Point mutations in a minibinder against SufBD

The target was this sequence from a SufBD protein: MKENIVTKLTVKDDKYACALADKIIAESQETDEWYDYFDDFASLLNHPKSFVRNRVLYILAANAQWDEENRFDLIITDFLAHITDEKPITARQCIKALTQVGSAKPQYIPEILSCLRSADLSKYKDSMRPLIEKDIAETEKKLTDSNLLRSL

The starting design was this 82-residue helical minibinder: SLKRTLQHILEPIEHMAKEVKGWRREIVRTMAENFRALAEAGEYKPAAKVLRDIVKLARSLNVDKYAKLLRDLAEQFEDDTN

The two are predicted to dock like this:
């Protein structure tokens, strides 16, 4: 069932692949059973289809809480590159997913905040830029508030 | 009017969003915001592409009743803005 997960998440049938991703994200909230496939999910971070990138960004974020081995060290730079993904939908989803990554792994919060604050949005249409700026501001606030709550 | 046309398209998208939860609802609403922003800026080709992606997403989320409605609205939007 979990065999060949890369193939299954990249099938042409978006209904099947989307339902599978949704199942993985939901189950990953409760168990660490999908964490064994972390490297497989990470291998899809730069897939040419934005829907595939969206799926694995959220799958990886959902599994951040299980990352006791700090496998995120190997891929965090690649993950953060999608803050300015070529597709606005993927950039916005990456920025939103970073709330869960930072909450689960606070050691990355300084790097996450640095990348959010320095993101070059000049390549996006004027109509899109304010939406991405809003997402950045919301994630910055959540990570700053979350970090303060952990200190208390 | 464009505002009335967009409301006609955005209302069923929000109804669809309310039928799903979590990640699925978030992505539907994010795409709807992108569609609205592009259409209000007069970027009709990119707006239509986003609307077509929402139709594809509706099928992916197993809310097929909205997929047919939204496909028809996308065709009308493309015709009206062509």
């Amino acid at each position: 069932m979990k065999e060949n997960i890369v193939t299954k998440l990249t099938v042409k049938d978006d209904k099947y692949a989307c339902a599978l991703a949704d199942k993985i994200i939901a189950e990953s909230q409760e168990t660490d059973e999908w964490y064994d496939y972390f490297d497989d999910f990470a291998s899809l971070l730069n897939h040419p289809k934005s829907f595939v990138r969206n799926r694995v960004l959220y799958i990886l974020a959902a599994n951040a809480q299980w990352d006791e081995e700090n496998r995120f060290d190997l891929i965090i730079t690649d993950f953060l590159a999608h803050i300015t993904d070529e597709k606005p939908i993927t950039a916005r989803q990456c920025i939103k997913a970073l709330t869960q990554v930072g909450s689960a792994k606070p050691q990355y919060i300084p790097e996450i905040l640095s990348c959010l604050r320095s993101a070059d949005l000049s390549k996006y249409k004027d109509s899109m830029r304010p939406l991405i700026e809003k997402d950045i501001a919301e994630t910055e606030k959540k990570l700053t508030d979350s970090n303060l709550l952990r200190s208390l | 009017s464009l505002k009335r046309t967009l409301q006609h398209i955005l209302e069923p998208i929000e109804h669809m969003a309310k039928e799903v939860k979590g990640w699925r609802r978030e992505i539907v609403r994010t795409m709807a915001e992108n569609f609205r922003a592009l259409a209000e800026a007069g970027e009709y080709k990119p707006a239509a592409k986003v609307l077509r992606d929402i139709v594809k997403l509706a099928r992916s989320l197993n809310v097929d009743k909205y997929a047919k409605l939204l496909r028809d609205l996308a065709e009308q939007f493309e015709d009206d803005t062509n």

The site was mostly helical. On the target, Cys18, Ile25, Phe51, Tyr58, Ile89 and Met128 offered largely nonpolar surface. Around them lay acidic Asp14 and Asp22, polar Gln93, and basic Lys15, Arg92, Lys96 and Lys134, with Lys125 and Ser127 on a loop. The binder faced this surface mainly with its second and third helices.

All structures and effects described here came from computation, and none was measured by experiment. Each mutant was made from the best design so far, called the template, and compared with it.

The first mutation was asparagine 34 to glutamine, in the binder's second helix. Asn34 hydrogen bonded to target Arg92 and rested against target Met128. In the prediction, this mutant behaved as a severely compromised binder. It could not be placed reliably on the target, so there were no new contacts to interpret. Glutamine keeps the amide but adds a methylene, which suggested that the position was sensitive to exact geometry. Asn34 stayed.

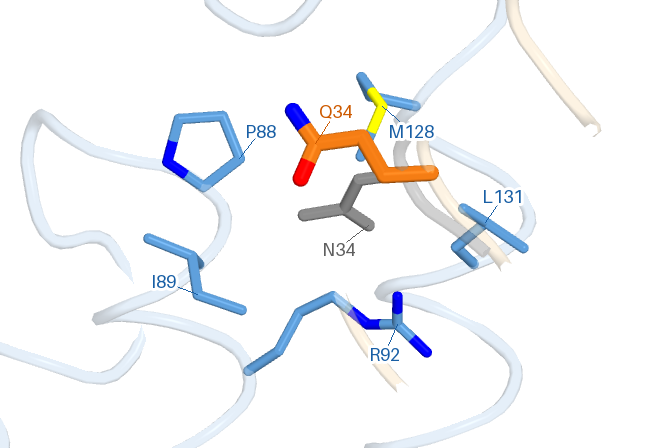
Asparagine 34 to glutamine, with the old side chain in gray, the new one in orange, and target Pro88, Ile89, Arg92, Met128 and Leu131 in blue. These views use one predicted model apiece and draw its polar contacts as dashes; a bond that most other predictions lack is treated as absent in the text.

Glutamate 26 to tyrosine, also in the second helix, replaced a residue that lay against target Lys96 and formed a salt bridge with it. With this mutation, the target was expected to find the binder a looser partner. The binder sat differently, and Tyr26 made no consistent contact. A neutral ring probably could not replace the attraction between carboxylate and lysine, and the template kept Glu26.

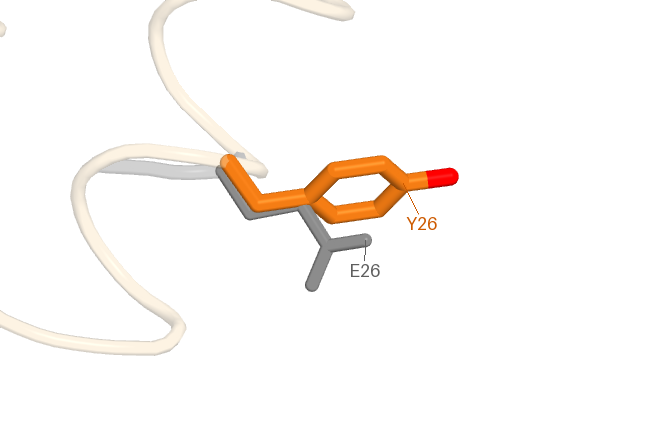
Glutamate 26 to tyrosine, with the old binder superimposed on the new pose.

Glutamate 43 to lysine reversed a charge in the loop between the binder's second and third helices, where Glu43 touched target Lys125 and made a salt bridge to it. The predicted result was a large loss of binding. Lys43 found no stable partner, and the binder adopted another pose. Turning an attractive pair into a repulsive one was the likely cause, and the mutation was dropped.

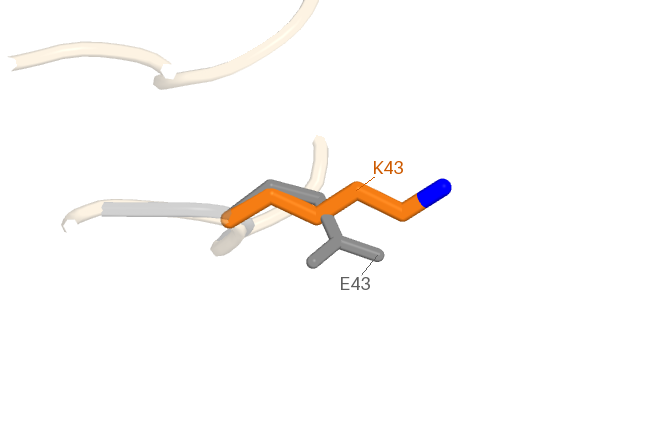
Glutamate 43 to lysine, with the old binder overlaid on the new pose.

Arginine 24 to lysine changed a second-helix residue that leaned on target Asp22 in a salt bridge. As modelled, this mutant behaved as a binder about equivalent to the template. Lys24 preserved both the contact and the bridge, so either cation apparently served. Elsewhere, binder Trp23 gained a hydrogen bond to target Asp22 and binder Ser60 reached target Asp14, while binder Asn62 let go of target Lys15. Arg24 was retained.

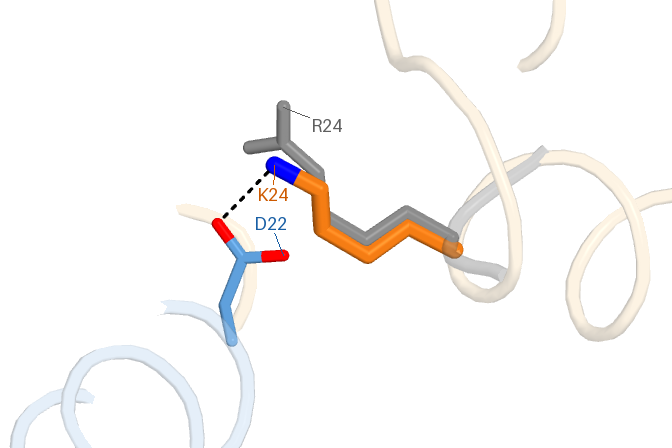
Arginine 24 to lysine, shown with target Asp22.

Glutamate 33 to lysine altered the second helix where it made salt bridges to target Arg92 and Lys134. The target was predicted to find this mutant a looser partner. The pose changed, and Lys33 had no lasting contact. A positive side chain was presumably unwelcome between the basic groups that the glutamate had paired with, and Glu33 stayed.

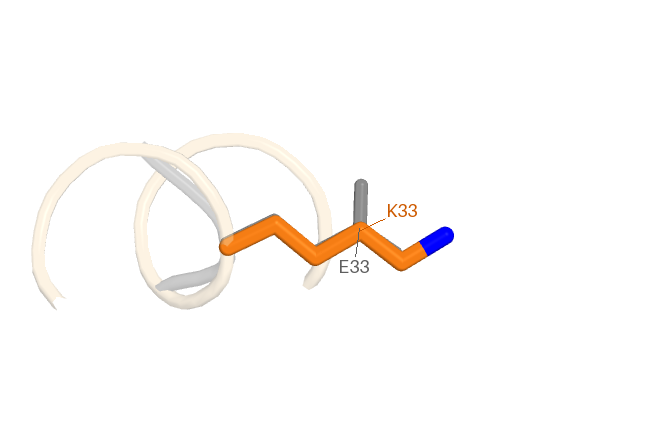
Glutamate 33 to lysine, with the old binder laid over the new pose.

Serine 60 to methionine lengthened a side chain in the binder's third helix, where the serine touched only target Cys18. The computed result was an improvement in binding. Met60 kept that contact and extended to target Asp14 and Phe51. Binder Trp23 gained a hydrogen bond to target Asp22, although binder Lys56 lost its salt bridge to target Asp14 and binder Asn62 stopped packing against target Lys15. The flexible, nonpolar methionine probably covered surface that serine was too short to reach. This mutant became the template.

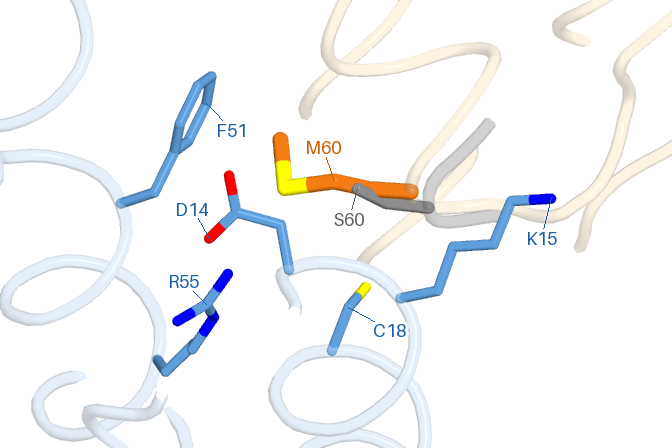
Serine 60 to methionine, shown with target Asp14, Lys15, Cys18, Phe51 and Arg55.

Asparagine 34 to glutamate put an acid where the binder had been hydrogen bonding to target Arg92 and touching target Met128. The mutant behaved in the model as a badly compromised binder. Glu34 still touched the methionine, but lost the hydrogen bond and formed no salt bridge in its place. Among other shifts, binder Ile27 left target Gln93, while binder Lys56 regained its bridge to target Asp14. A complementary charge seemed to be of little use on a side chain of the wrong shape. The template kept Asn34.

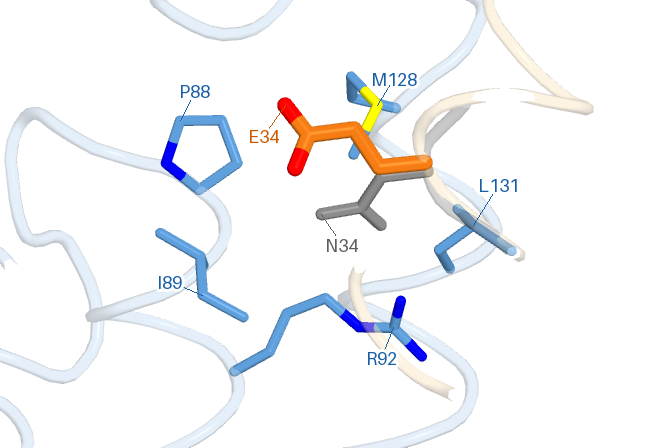
Asparagine 34 to glutamate, shown with target Pro88, Ile89, Arg92, Met128 and Leu131.

Alanine 37 to leucine enlarged a second-helix residue that only grazed target Ser127, Met128 and Leu131. With leucine engineered in, the target was expected to find the binder a far looser partner. No trustworthy pose emerged, so contacts could not explain the result. Possibly the helix passed too close to the target here to accommodate a bulky, branched side chain. Ala37 remained.

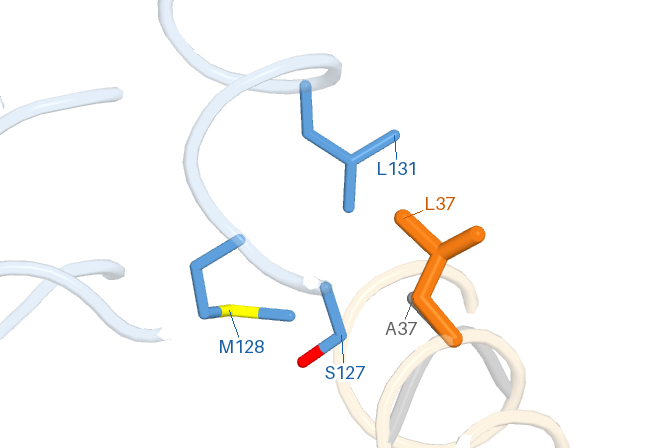
Alanine 37 to leucine, with the mutant placed on the template's pose beside target Ser127, Met128 and Leu131.

Proline 46 to aspartate came early in the binder's third helix, where the proline rested against target Lys125. The result was a predicted gain in binding. Asp46 kept the contact and added a salt bridge to that lysine, which was the likely source of the gain. Aspartate also tends to be well tolerated near the amino end of a helix. Asp46 joined Met60 in the template.

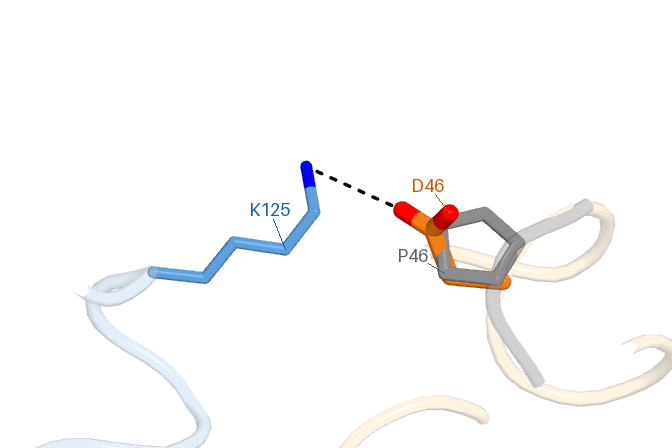
Proline 46 to aspartate, shown with target Lys125.

Tryptophan 23 to aspartate changed a second-helix residue that lay across target Cys18, Ile25 and Tyr58 and hydrogen bonded to target Asp22. This mutant was computed to be a greatly compromised binder. Asp23 held no steady contact and the binder shifted, with its Arg24 losing packing against target Asp22 and its Glu26 losing contacts with target Tyr58 and Lys96. A small acid probably could not replace the broad indole surface, and target Asp22 may have repelled it. Trp23 was kept.

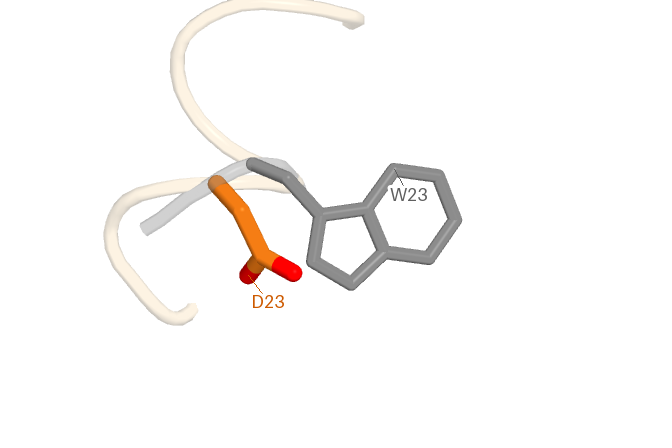
Tryptophan 23 to aspartate, with the old binder superimposed on the new pose.

Asparagine 34 to serine shortened the binder side chain that met target Arg92 and Met128. The target was predicted to find this mutant a much looser partner. Yet Ser34 kept both the hydrogen bond and the packing, and also touched target Ile89. Binder Ile27 and Thr30 lost their own contacts with that isoleucine, while binder Thr30 gained a backbone hydrogen bond to target Arg92 and binder Glu33 reached target Leu131. These exchanges did not clearly explain so large a drop, though asparagine may have seated the helix more exactly. Asn34 stayed.

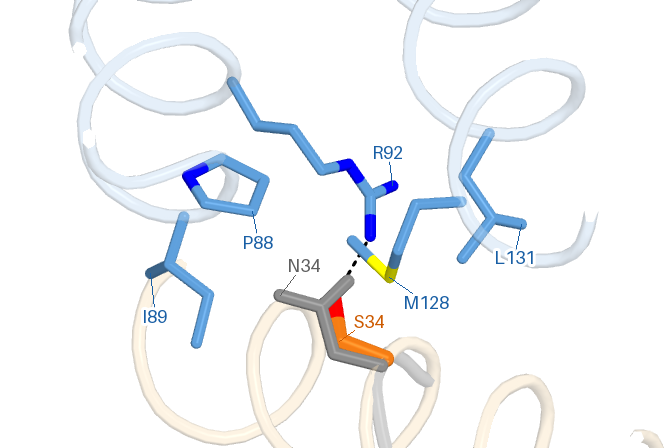
Asparagine 34 to serine, shown with target Pro88, Ile89, Arg92, Met128 and Leu131.

Isoleucine 27 to glutamate placed a charge in the second helix, where the isoleucine contacted target Phe51, Ile89 and Gln93. The modelled result was an improvement in binding. Glu27 itself touched only target Gln93. However, binder Glu26 gained a salt bridge to target Lys96, and binder Ala37 and Lys56 settled against target Ser127 and Phe51, respectively. In exchange, binder Trp23 left target Cys18, and hydrogen bonds to target Tyr58 and Gln93 were lost. The contacts gave no simple explanation, but a slight reseating of the helix or attraction to the basic surroundings may have helped. Glu27 was carried forward.

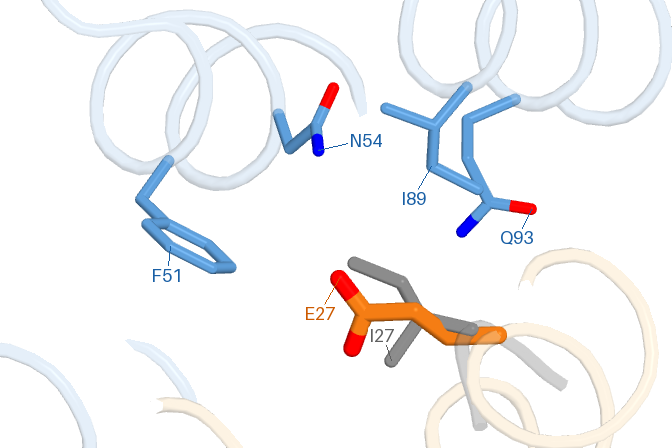
Isoleucine 27 to glutamate, shown with target Phe51, Asn54, Ile89 and Gln93.

Arginine 24 to phenylalanine put an aromatic ring where the binder had a salt bridge to target Asp22. In the prediction, the mutant behaved as a heavily compromised binder. Phe24 lay against target Cys18, Asp22 and Arg55, binder Met31 and Leu57 reached target Phe51, and binder Glu27 hydrogen bonded to target Asn54. These additions apparently did not make up for covering a carboxylate with a ring that offered it no polar partner. The template was unchanged.

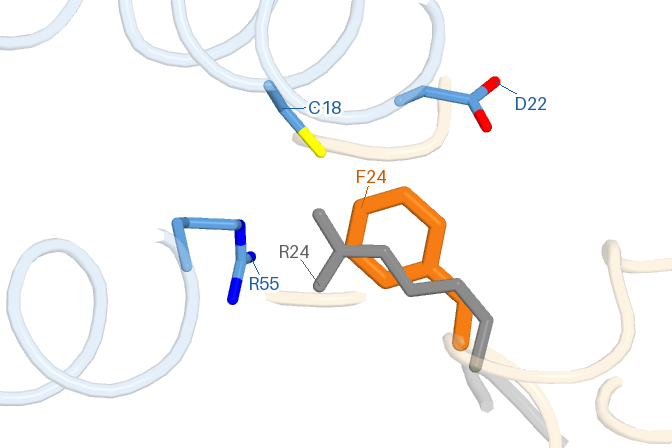
Arginine 24 to phenylalanine, shown with target Cys18, Asp22 and Arg55.

Arginine 59 to lysine changed a third-helix residue that just brushed target Lys15. The target was expected to find this mutant an essentially unchanged partner. Lys59 made the same marginal contact, and conserving the charge at the rim of the interface probably altered little. Arg59 stayed.

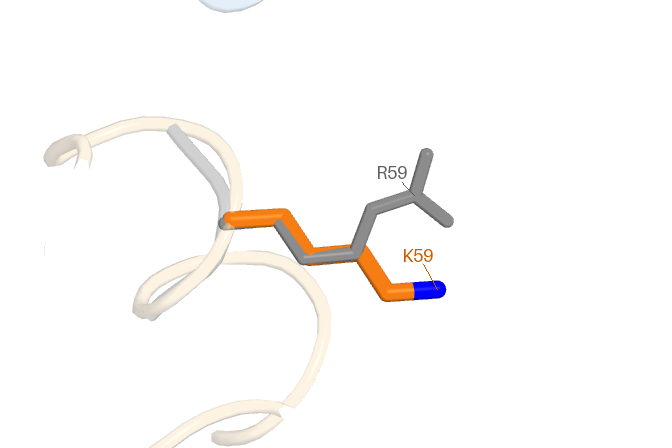
Arginine 59 to lysine, in a close-up of the binder.

Leucine 38 to methionine swapped nonpolar side chains where the second helix met target Met128. The computed result was no appreciable change in binding. Met38 sat against the same residue, which suggested that either side chain could supply the packing. Nearby, binder Glu43 traded its salt bridge with target Lys125 for a hydrogen bond to target Ser127, and binder Asp46 lost its packing against that lysine. The template kept Leu38.

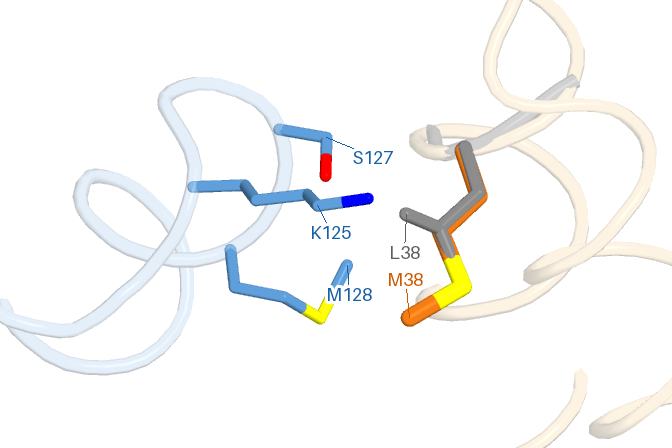
Leucine 38 to methionine, shown with target Lys125, Ser127 and Met128.

Arginine 24 to histidine returned to the binder position that paired with target Asp22. This mutant behaved as a binder roughly equal to the template in predicted strength. His24 touched the aspartate and hydrogen bonded to it, and binder Trp23 gained a hydrogen bond to it too, while binder Asp64 lost a salt bridge to target Lys15. Taken with lysine and phenylalanine, this suggested that target Asp22 needed a polar partner, though not necessarily a salt bridge. Arg24 remained.

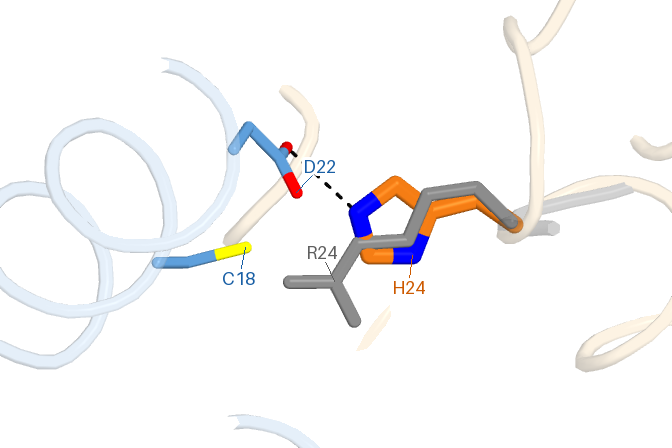
Arginine 24 to histidine, shown with target Cys18 and Asp22.

Glutamate 33 to leucine put a nonpolar side chain where the binder had bridged target Arg92 and Lys134. With this mutation, the target was predicted to find the binder a far looser partner. The complex was too uncertain for its contacts to be read. Since both leucine and lysine fared worse than glutamate, losing the salt bridges was the likely common cause, although this did not explain why leucine cost more. Glu33 was retained.

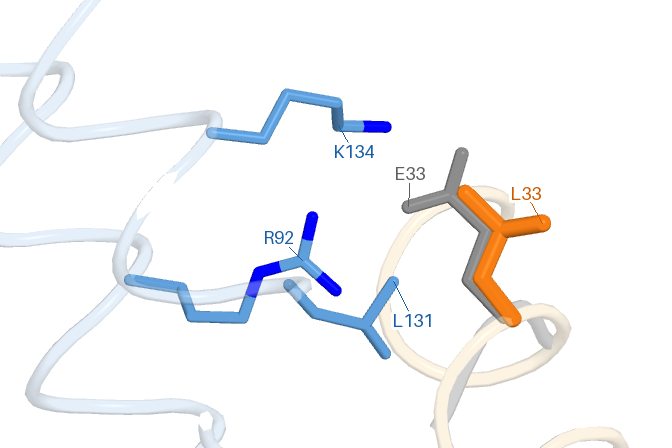
Glutamate 33 to leucine, with the mutant placed on the template's pose beside target Arg92, Leu131 and Lys134.

The best design overall combined serine 60 to methionine, proline 46 to aspartate and isoleucine 27 to glutamate. It was predicted to bind far better than the starting design, and its interface was modelled with confidence.

Its sequence was: SLKRTLQHILEPIEHMAKEVKGWRREEVRTMAENFRALAEAGEYKDAAKVLRDIVKLARMLNVDKYAKLLRDLAEQFEDDTN

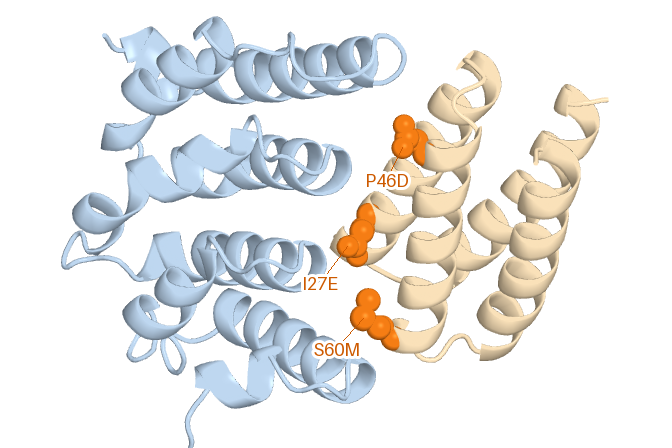
The whole final complex, with the target in pale blue, the binder in pale orange, and binder Glu27, Asp46 and Met60 as orange spheres.

For this target, the predictions favored acidic binder residues facing the basic ones: Glu26 for target Lys96, Glu33 for target Arg92 and Lys134, and Glu43 and Asp46 for target Lys125. They also preferred glutamate to isoleucine at binder position 27, beside target Gln93, for less clear reasons. Opposite target Asp22, they favored a cation or hydrogen bond donor at position 24, with arginine, lysine and histidine about equal.

For packing, the predictions favored the large ring of binder Trp23 against target Ile25 and Tyr58, methionine at 60 reaching target Cys18 and Phe51, and leucine or methionine at 38 against target Met128. Close to that last residue, the binder did best with a small alanine at 37 and with asparagine at 34, where longer and shorter replacements alike fared far worse. The changes to avoid, as modelled, were removing or reversing the paired charges at 26, 33 and 43, putting a small acid at 23, adding bulk at 37, and facing target Asp22 with a nonpolar ring at 24, even when that brought extra contacts.